Tuning a minibinder against a Paracoccus solute binding protein

The target was a transferrin-binding protein-like solute binding protein from Paracoccus sp., possibly a single domain of it: MACLFVAACGGGGGSSVTPVDPVAPSFNALMAESRAFYGTYAGDGKLSDNLTPQMPVAGNFNYQGTALLWTGDKINNTSLDTPDMDTVVAAGRLSATADIAGNSITGQITDFKSATGQPMVSGSVGVGGTISDNSYIGTPTGQLNIGINRYNVTGGSVIGHFVGDYARGTAGIVAGNLNEGAETFMMTYTGER

The starting binder was a 63-residue miniprotein: MVNEISTYSGKSPEELKEEAVKKTGKKVKKSFAFEEGKFVVVILITEDGKMYTWLFEENPKNN

In silico complex, binder last:
């Protein structure tokens, strides 16, 4: 009985790729998710070429995605349109909620996984801001622990956008101070609903 | 922290970066600029280690 239906039906062709074990996501798995977002929303171009052309007038949208972190002298080599994937210090998980009618989006970046050879990273970075048309501006918050150093996010800017039709995606960049400038960081984040 | 949102016309990111450095009135250790949606974003890191963000929005009509 039965097991013939399961095994024999396989096309064999290996298109059933499971990219990540959900119990133990890795830095490489998060990087792959980030690259996939760029493939979907930028394709051969740039994310800035695919900003949402007509925003929904209302809705509560939940975005899930990833974020990339740079620190030190690596921060001037990256941008939202062309993140420097080879120098990422750590990757994390983005969760954000937009209230379109209320003109606000609020999110958190957590669960960091460090690139090989980089210090361990933990903490939480708050992102989001006030929505105007298909863009939003805010101030980052939270804390980052990098190796043995414990930092508070003490200033900076969040600049974000909605991408794709009907605000299906969001992406943004964070430029921030840690402990009043003892360290600086940049992050990009991407997410979709 | 956003320092100022300004309008501009006919200036490149490099020109706006230079303008932000002049306007900050502090010694700048590092600066860089990039386009982000409707803005040109300029990041300044001053000699005391603090980061300042300038946003420049292009004048849509160039009147």

The site lay on target strands carrying Ile137, Ser157, Ile159, His161, Ile173, Ala175 and Met186, bordered by loops including Asn77 to Asp81. All structures and binding outcomes were computed, not measured. Each variant was built on the baseline, the best design so far, and compared with it. The starting binder had no reliable pose on the target, so its residues had no assignable contacts.

The first variant changed binder phenylalanine 34 to lysine and glutamate 36 to lysine in the second strand, and lysine 38 to arginine in the following loop. It weakened predicted binding. The added positive charge brought no settled pose, and the variant was dropped.

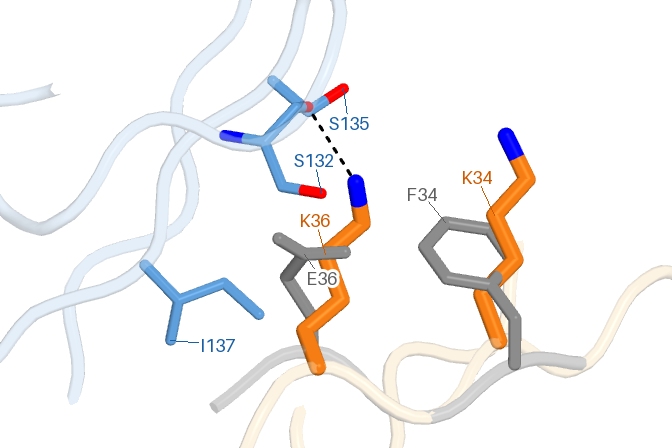
Binder positions 34 and 36 as lysines near target Ser132, Ser135 and Ile137, with the old binder overlaid on the new pose (old side chains gray, new orange, target blue). Only one of the repeated predictions is pictured each time, with dashes for its possible hydrogen bonds; the discussion ignores those that don't recur across predictions.

Next came glycine 37 to histidine in that loop, with phenylalanine 39 to leucine and isoleucine 45 to asparagine in the third strand. The baseline remained the better predicted binder. Losing a flexible glycine and some hydrophobic bulk may have mattered, but no dependable pose emerged to show it.

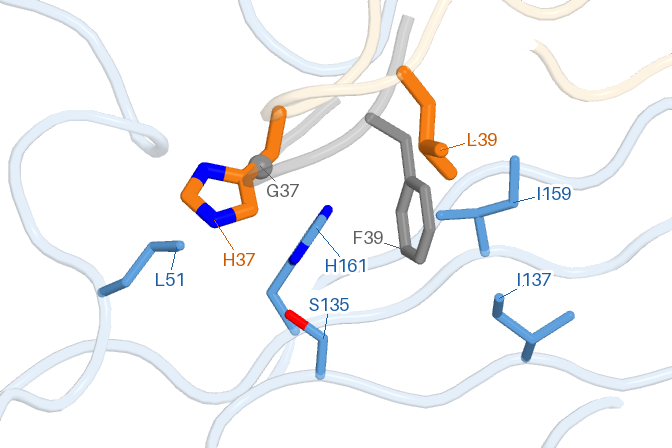
Binder glycine 37 to histidine and phenylalanine 39 to leucine, near target Leu51, Ile159 and His161.

In the fourth strand, lysine 50 to leucine was paired with methionine 51 to alanine. The model flagged a possible loss of affinity. The pair removed a charge and shortened a nonpolar side chain, but the binder's placement stayed uncertain.

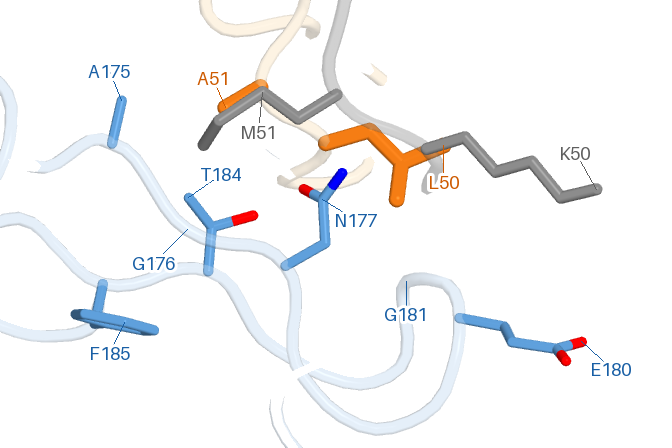
Binder lysine 50 to leucine and methionine 51 to alanine, near target Ala175, Asn177 and Thr184.

Phenylalanine 32 to glutamine was tried with glutamate 36 to lysine, both in the second strand. Modelled binding dropped. As in the first variant, an aromatic ring had been lost and a charge reversed without yielding a defined interface.

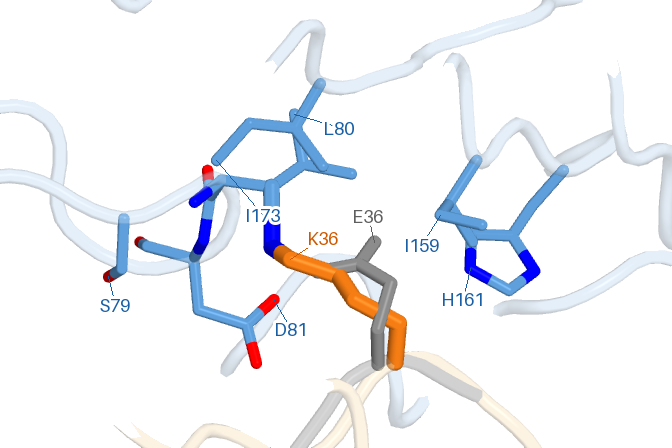
Binder glutamate 36 to lysine, near target Leu80, Asp81 and His161.

Another variant combined lysine 50 to threonine with threonine 53 to glutamine in the fourth strand. As a result, predicted affinity was lost. These exchanges among polar side chains left no trustworthy contacts to explain why.

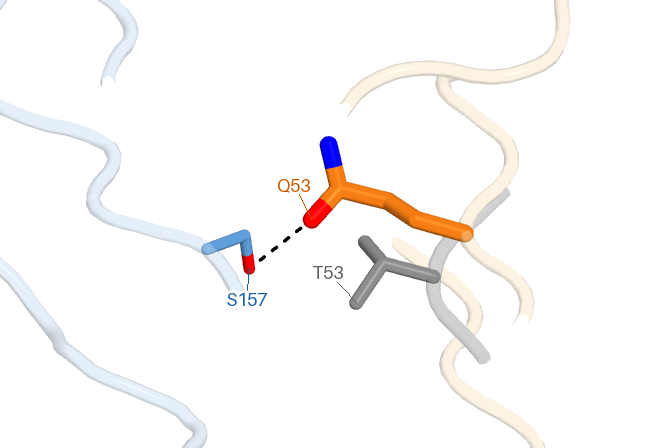
Binder threonine 53 to glutamine, beside target Ser157.

The same positions changed again, lysine 50 to alanine and threonine 53 to histidine, along with methionine 1 to serine at the N-terminus. With these introduced, the computed complex was weaker, and the binder still lacked a clear position.

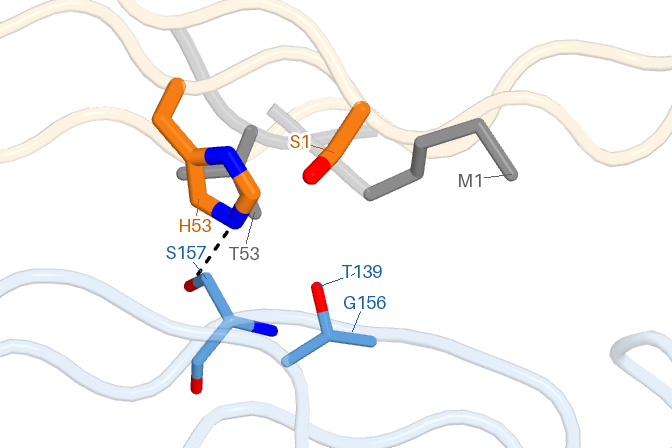
Binder methionine 1 to serine and threonine 53 to histidine, near target Thr139, Gly156 and Ser157.

The fourth strand then received lysine 50 to tyrosine, methionine 51 to phenylalanine and leucine 55 to methionine. The set weakened predicted binding. Aromatic rings can bury much surface, but these did not settle the binder anywhere.

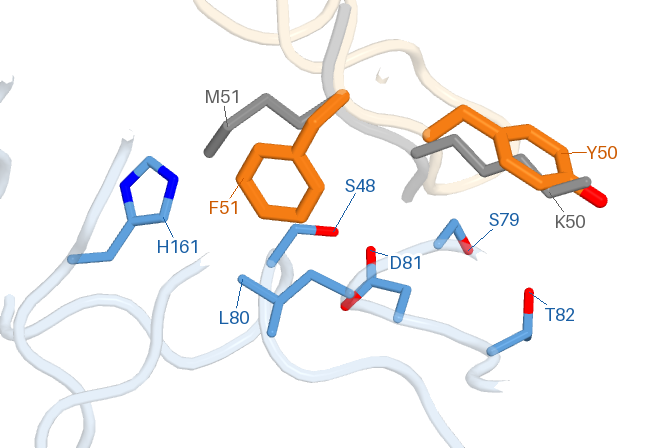
Binder lysine 50 to tyrosine and methionine 51 to phenylalanine near target Ser48, Leu80 and His161, with the old binder overlaid on the new pose.

Phenylalanine 34 to leucine, in the second strand, was combined with glycine 49 to phenylalanine and methionine 51 to glutamine in the fourth. The baseline was expected to bind better. Replacing glycine can strain a backbone, though the unresolved pose left the cause open.

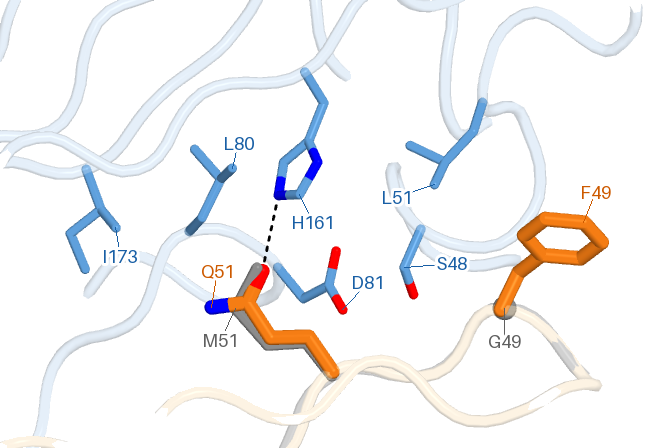
Binder glycine 49 to phenylalanine and methionine 51 to glutamine near target Leu51, Leu80 and Ile173, with the old binder overlaid on the new pose.

The next variant carried lysine 30 to arginine and phenylalanine 32 to leucine in the second strand, plus lysine 50 to proline in the fourth. The prediction pointed to lower affinity. No reliable pose appeared, and the starting sequence remained the baseline.

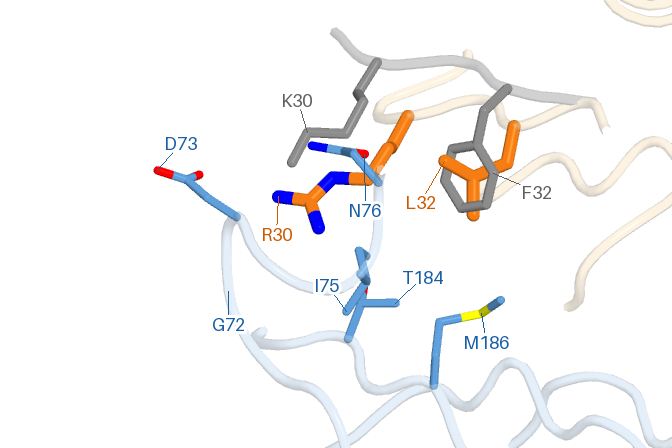
Binder lysine 30 to arginine and phenylalanine 32 to leucine, near target Ile75, Thr184 and Met186.

Glutamate 36 to phenylalanine was tried with phenylalanine 39 to tyrosine, on either side of the loop joining the second and third strands. Modelled binding rose sharply, and a defined pose appeared. Binder Phe36 nestled against target Leu80, Ile159, His161, Gly172 and Ile173, and its backbone hydrogen-bonded to His161. Binder Tyr39 lay against Ile159 and His161. This largely nonpolar patch probably suited a ring better than a carboxylate, which is costly to bury, although neither mutation was tested alone. Both entered the new baseline.

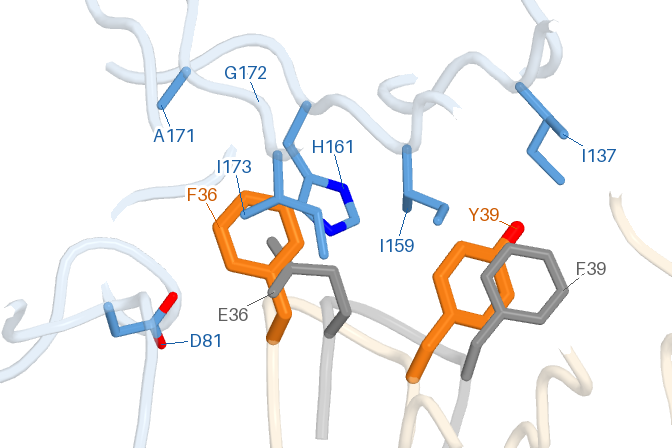
Binder glutamate 36 to phenylalanine and phenylalanine 39 to tyrosine, near target Ile159, His161 and Ile173.

Tryptophan 54 to phenylalanine and glutamate 58 to lysine altered fourth-strand residues that made no persistent contact with the target. As a result, much predicted affinity was lost. The replacements made no lasting contact either, so the interface offered no explanation. The original residues may have supported the binder's own fold.

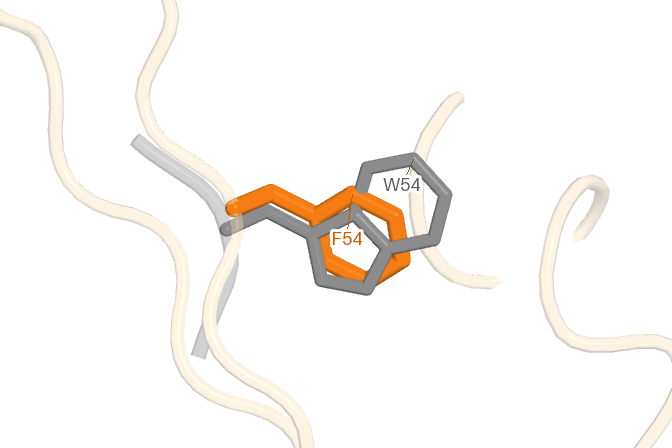
Binder tryptophan 54 to phenylalanine, with no target residue close enough to draw.

Phenylalanine 36 to aspartate and tyrosine 39 to methionine replaced the rings resting on target Ile159 and His161. With these introduced, the computed complex was far weaker. Binder Asp36 touched and hydrogen-bonded to His161 but lost the nonpolar neighbors, while Met39 held no steady contact. The pose shifted, bringing binder Val41 onto target Ile159, Ile45 onto Thr184, and Gly49 into a backbone hydrogen bond with Gly181. These gains apparently could not make up for the lost aromatic packing.

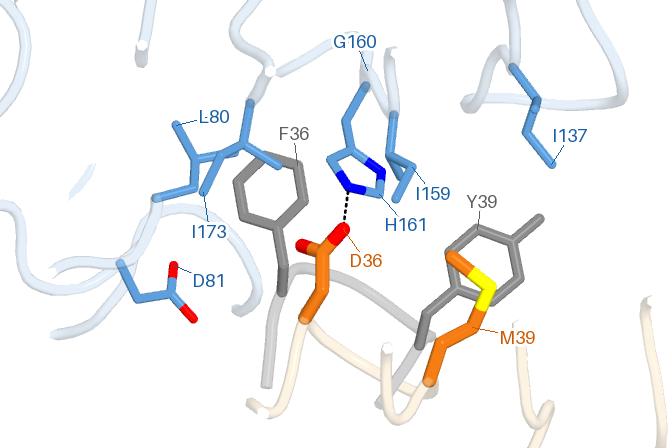
Binder phenylalanine 36 to aspartate and tyrosine 39 to methionine, near target Leu80, Ile159 and His161.

Valine 2 to threonine was paired with threonine 53 to leucine. In the N-terminal loop, binder Val2 had leaned on target Ile137 and hydrogen-bonded through its backbone to Ser157, while Thr53 both touched and hydrogen-bonded to that serine. The pair greatly weakened predicted binding. Thr2 only grazed Ser157, and Leu53 packed against Ser157 and Ile159 without a hydrogen bond. Binder Met1 also lost its backbone bonds to target Gly156 and Ser157, although Asn3 gained a bond to Ser157 and Ile5 reached Ile137. The likely cost was disruption of the original hydrogen bonds along this edge.

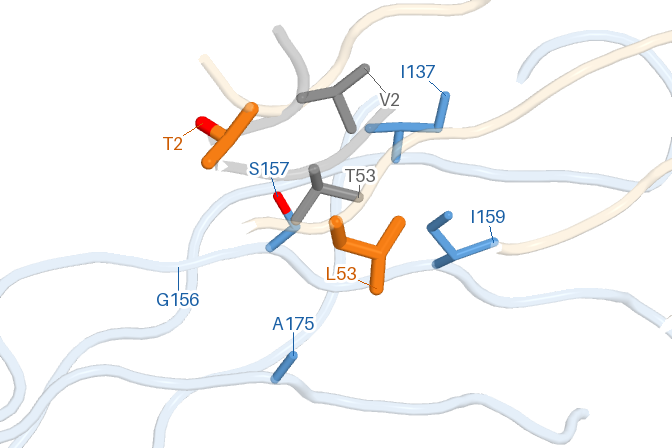
Binder valine 2 to threonine and threonine 53 to leucine, near target Ile137, Gly156 and Ser157.

Glutamate 35 to tyrosine came with phenylalanine 36 to leucine. Binder Glu35 had formed a salt bridge with target Lys46, and Phe36 had occupied the patch around Leu80 and Ile173. The baseline was predicted to be much the better binder, and the variant had no dependable pose. Leucine may have filled the patch poorly, the salt bridge may have been missed, or both.

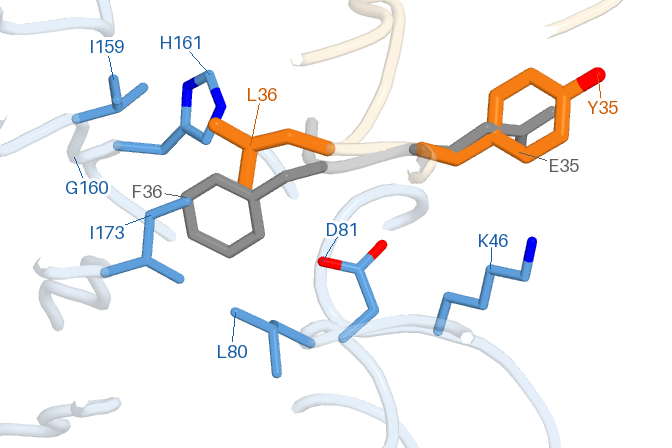
Binder glutamate 35 to tyrosine and phenylalanine 36 to leucine near target Lys46, Leu80 and His161, with the variant overlaid on the earlier pose.

Another variant combined asparagine 3 to leucine, isoleucine 43 to proline and lysine 50 to glutamine. Binder Asn3 had no stable target contact, Ile43 in the third strand rested on target Ala175, and Lys50 just brushed Asn177. The model flagged a large affinity gain. Pro43 now met both Ala175 and Met186, while Leu3 and Gln50 engaged the target no more than their predecessors. Elsewhere, binder Ile5 settled on target Ile137, Ile45 on Thr184, and the Gly49 backbone hydrogen-bonded to Asn177. Proline often disrupts strands, but here its compact ring may have allowed a closer fit. The mutations were not separated, and all were carried forward.

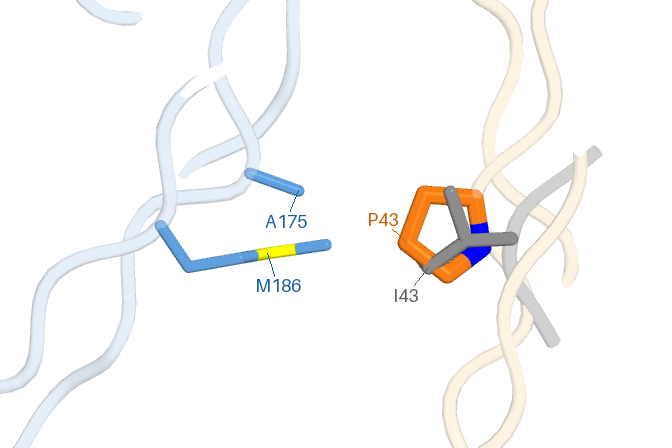
Binder isoleucine 43 to proline, beside target Ala175 and Met186.

Alanine 33 to threonine was tried with glutamine 50 to methionine. Binder Ala33, in the second strand, had lightly touched target Asn77 and Thr78, and Gln50 had grazed Asn177. Modelled binding fell steeply. Thr33 kept no steady contact, and Met50 still only grazed Asn177. The pose shifted, costing binder Met1 its backbone bonds to target Gly156 and Ser157, and Val2 its packing on Ile137. The branched threonine may have nudged the binder aside, though local contacts did not establish this.

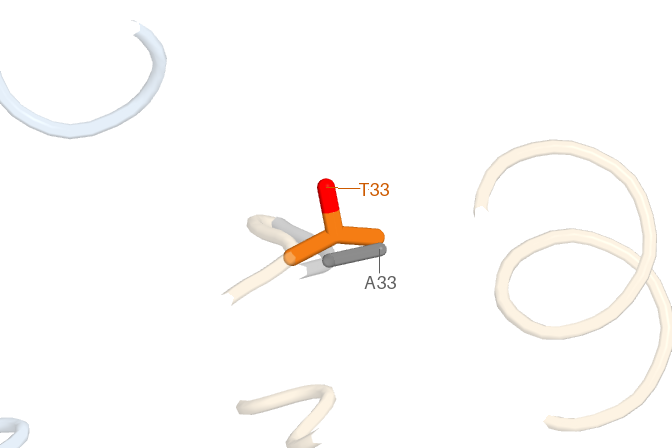
Binder alanine 33 to threonine, with no target residue close enough to draw.

The best design therefore carried Leu3, Phe36, Tyr39, Pro43 and Gln50. It had a confident modelled interface and far better predicted binding than the start: MVLEISTYSGKSPEELKEEAVKKTGKKVKKSFAFEFGKYVVVPLITEDGQMYTWLFEENPKNN

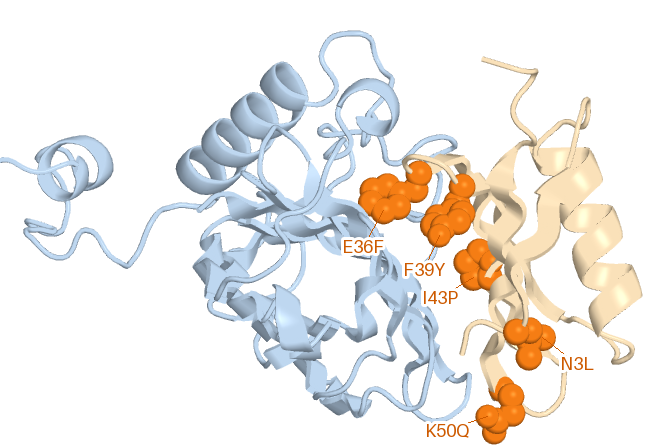
The whole final complex, with the target pale blue, the binder pale orange and side chains that differ from the start as orange spheres.

The predictions favored a broad nonpolar face secured by hydrogen bonds at its edges. Binder Phe36 and Tyr39 supplied aromatic rings around target Ile159 and His161, with Phe36 also reaching Leu47, Leu80 and Ile173. Binder Phe32, Phe34 and the compact Pro43 converged on target Met186. Nonpolar side chains at binder positions 2, 5 and 55 covered Ile137, while Ile45 met Thr184 and Met51 lay over Ala175 to Asn177. At the edges, the binder's N-terminal backbone bonded to target Gly156 and Ser157, the Glu35 backbone to Thr78 and Leu80, and the Gly49 backbone to Asn177 and Gly181. The small polar Thr53 hydrogen-bonded to target Ser157, and binder Lys38 to Ser135.

The predictions disfavored variants with a charged or smaller residue in place of binder Phe36, and those that broke the bonds around target Ser157. They also argued for care at binder positions 33, 50, 54 and 58, where little target contact did not guarantee freedom to mutate. Since every variant combined mutations, these preferences are best read as applying to combinations.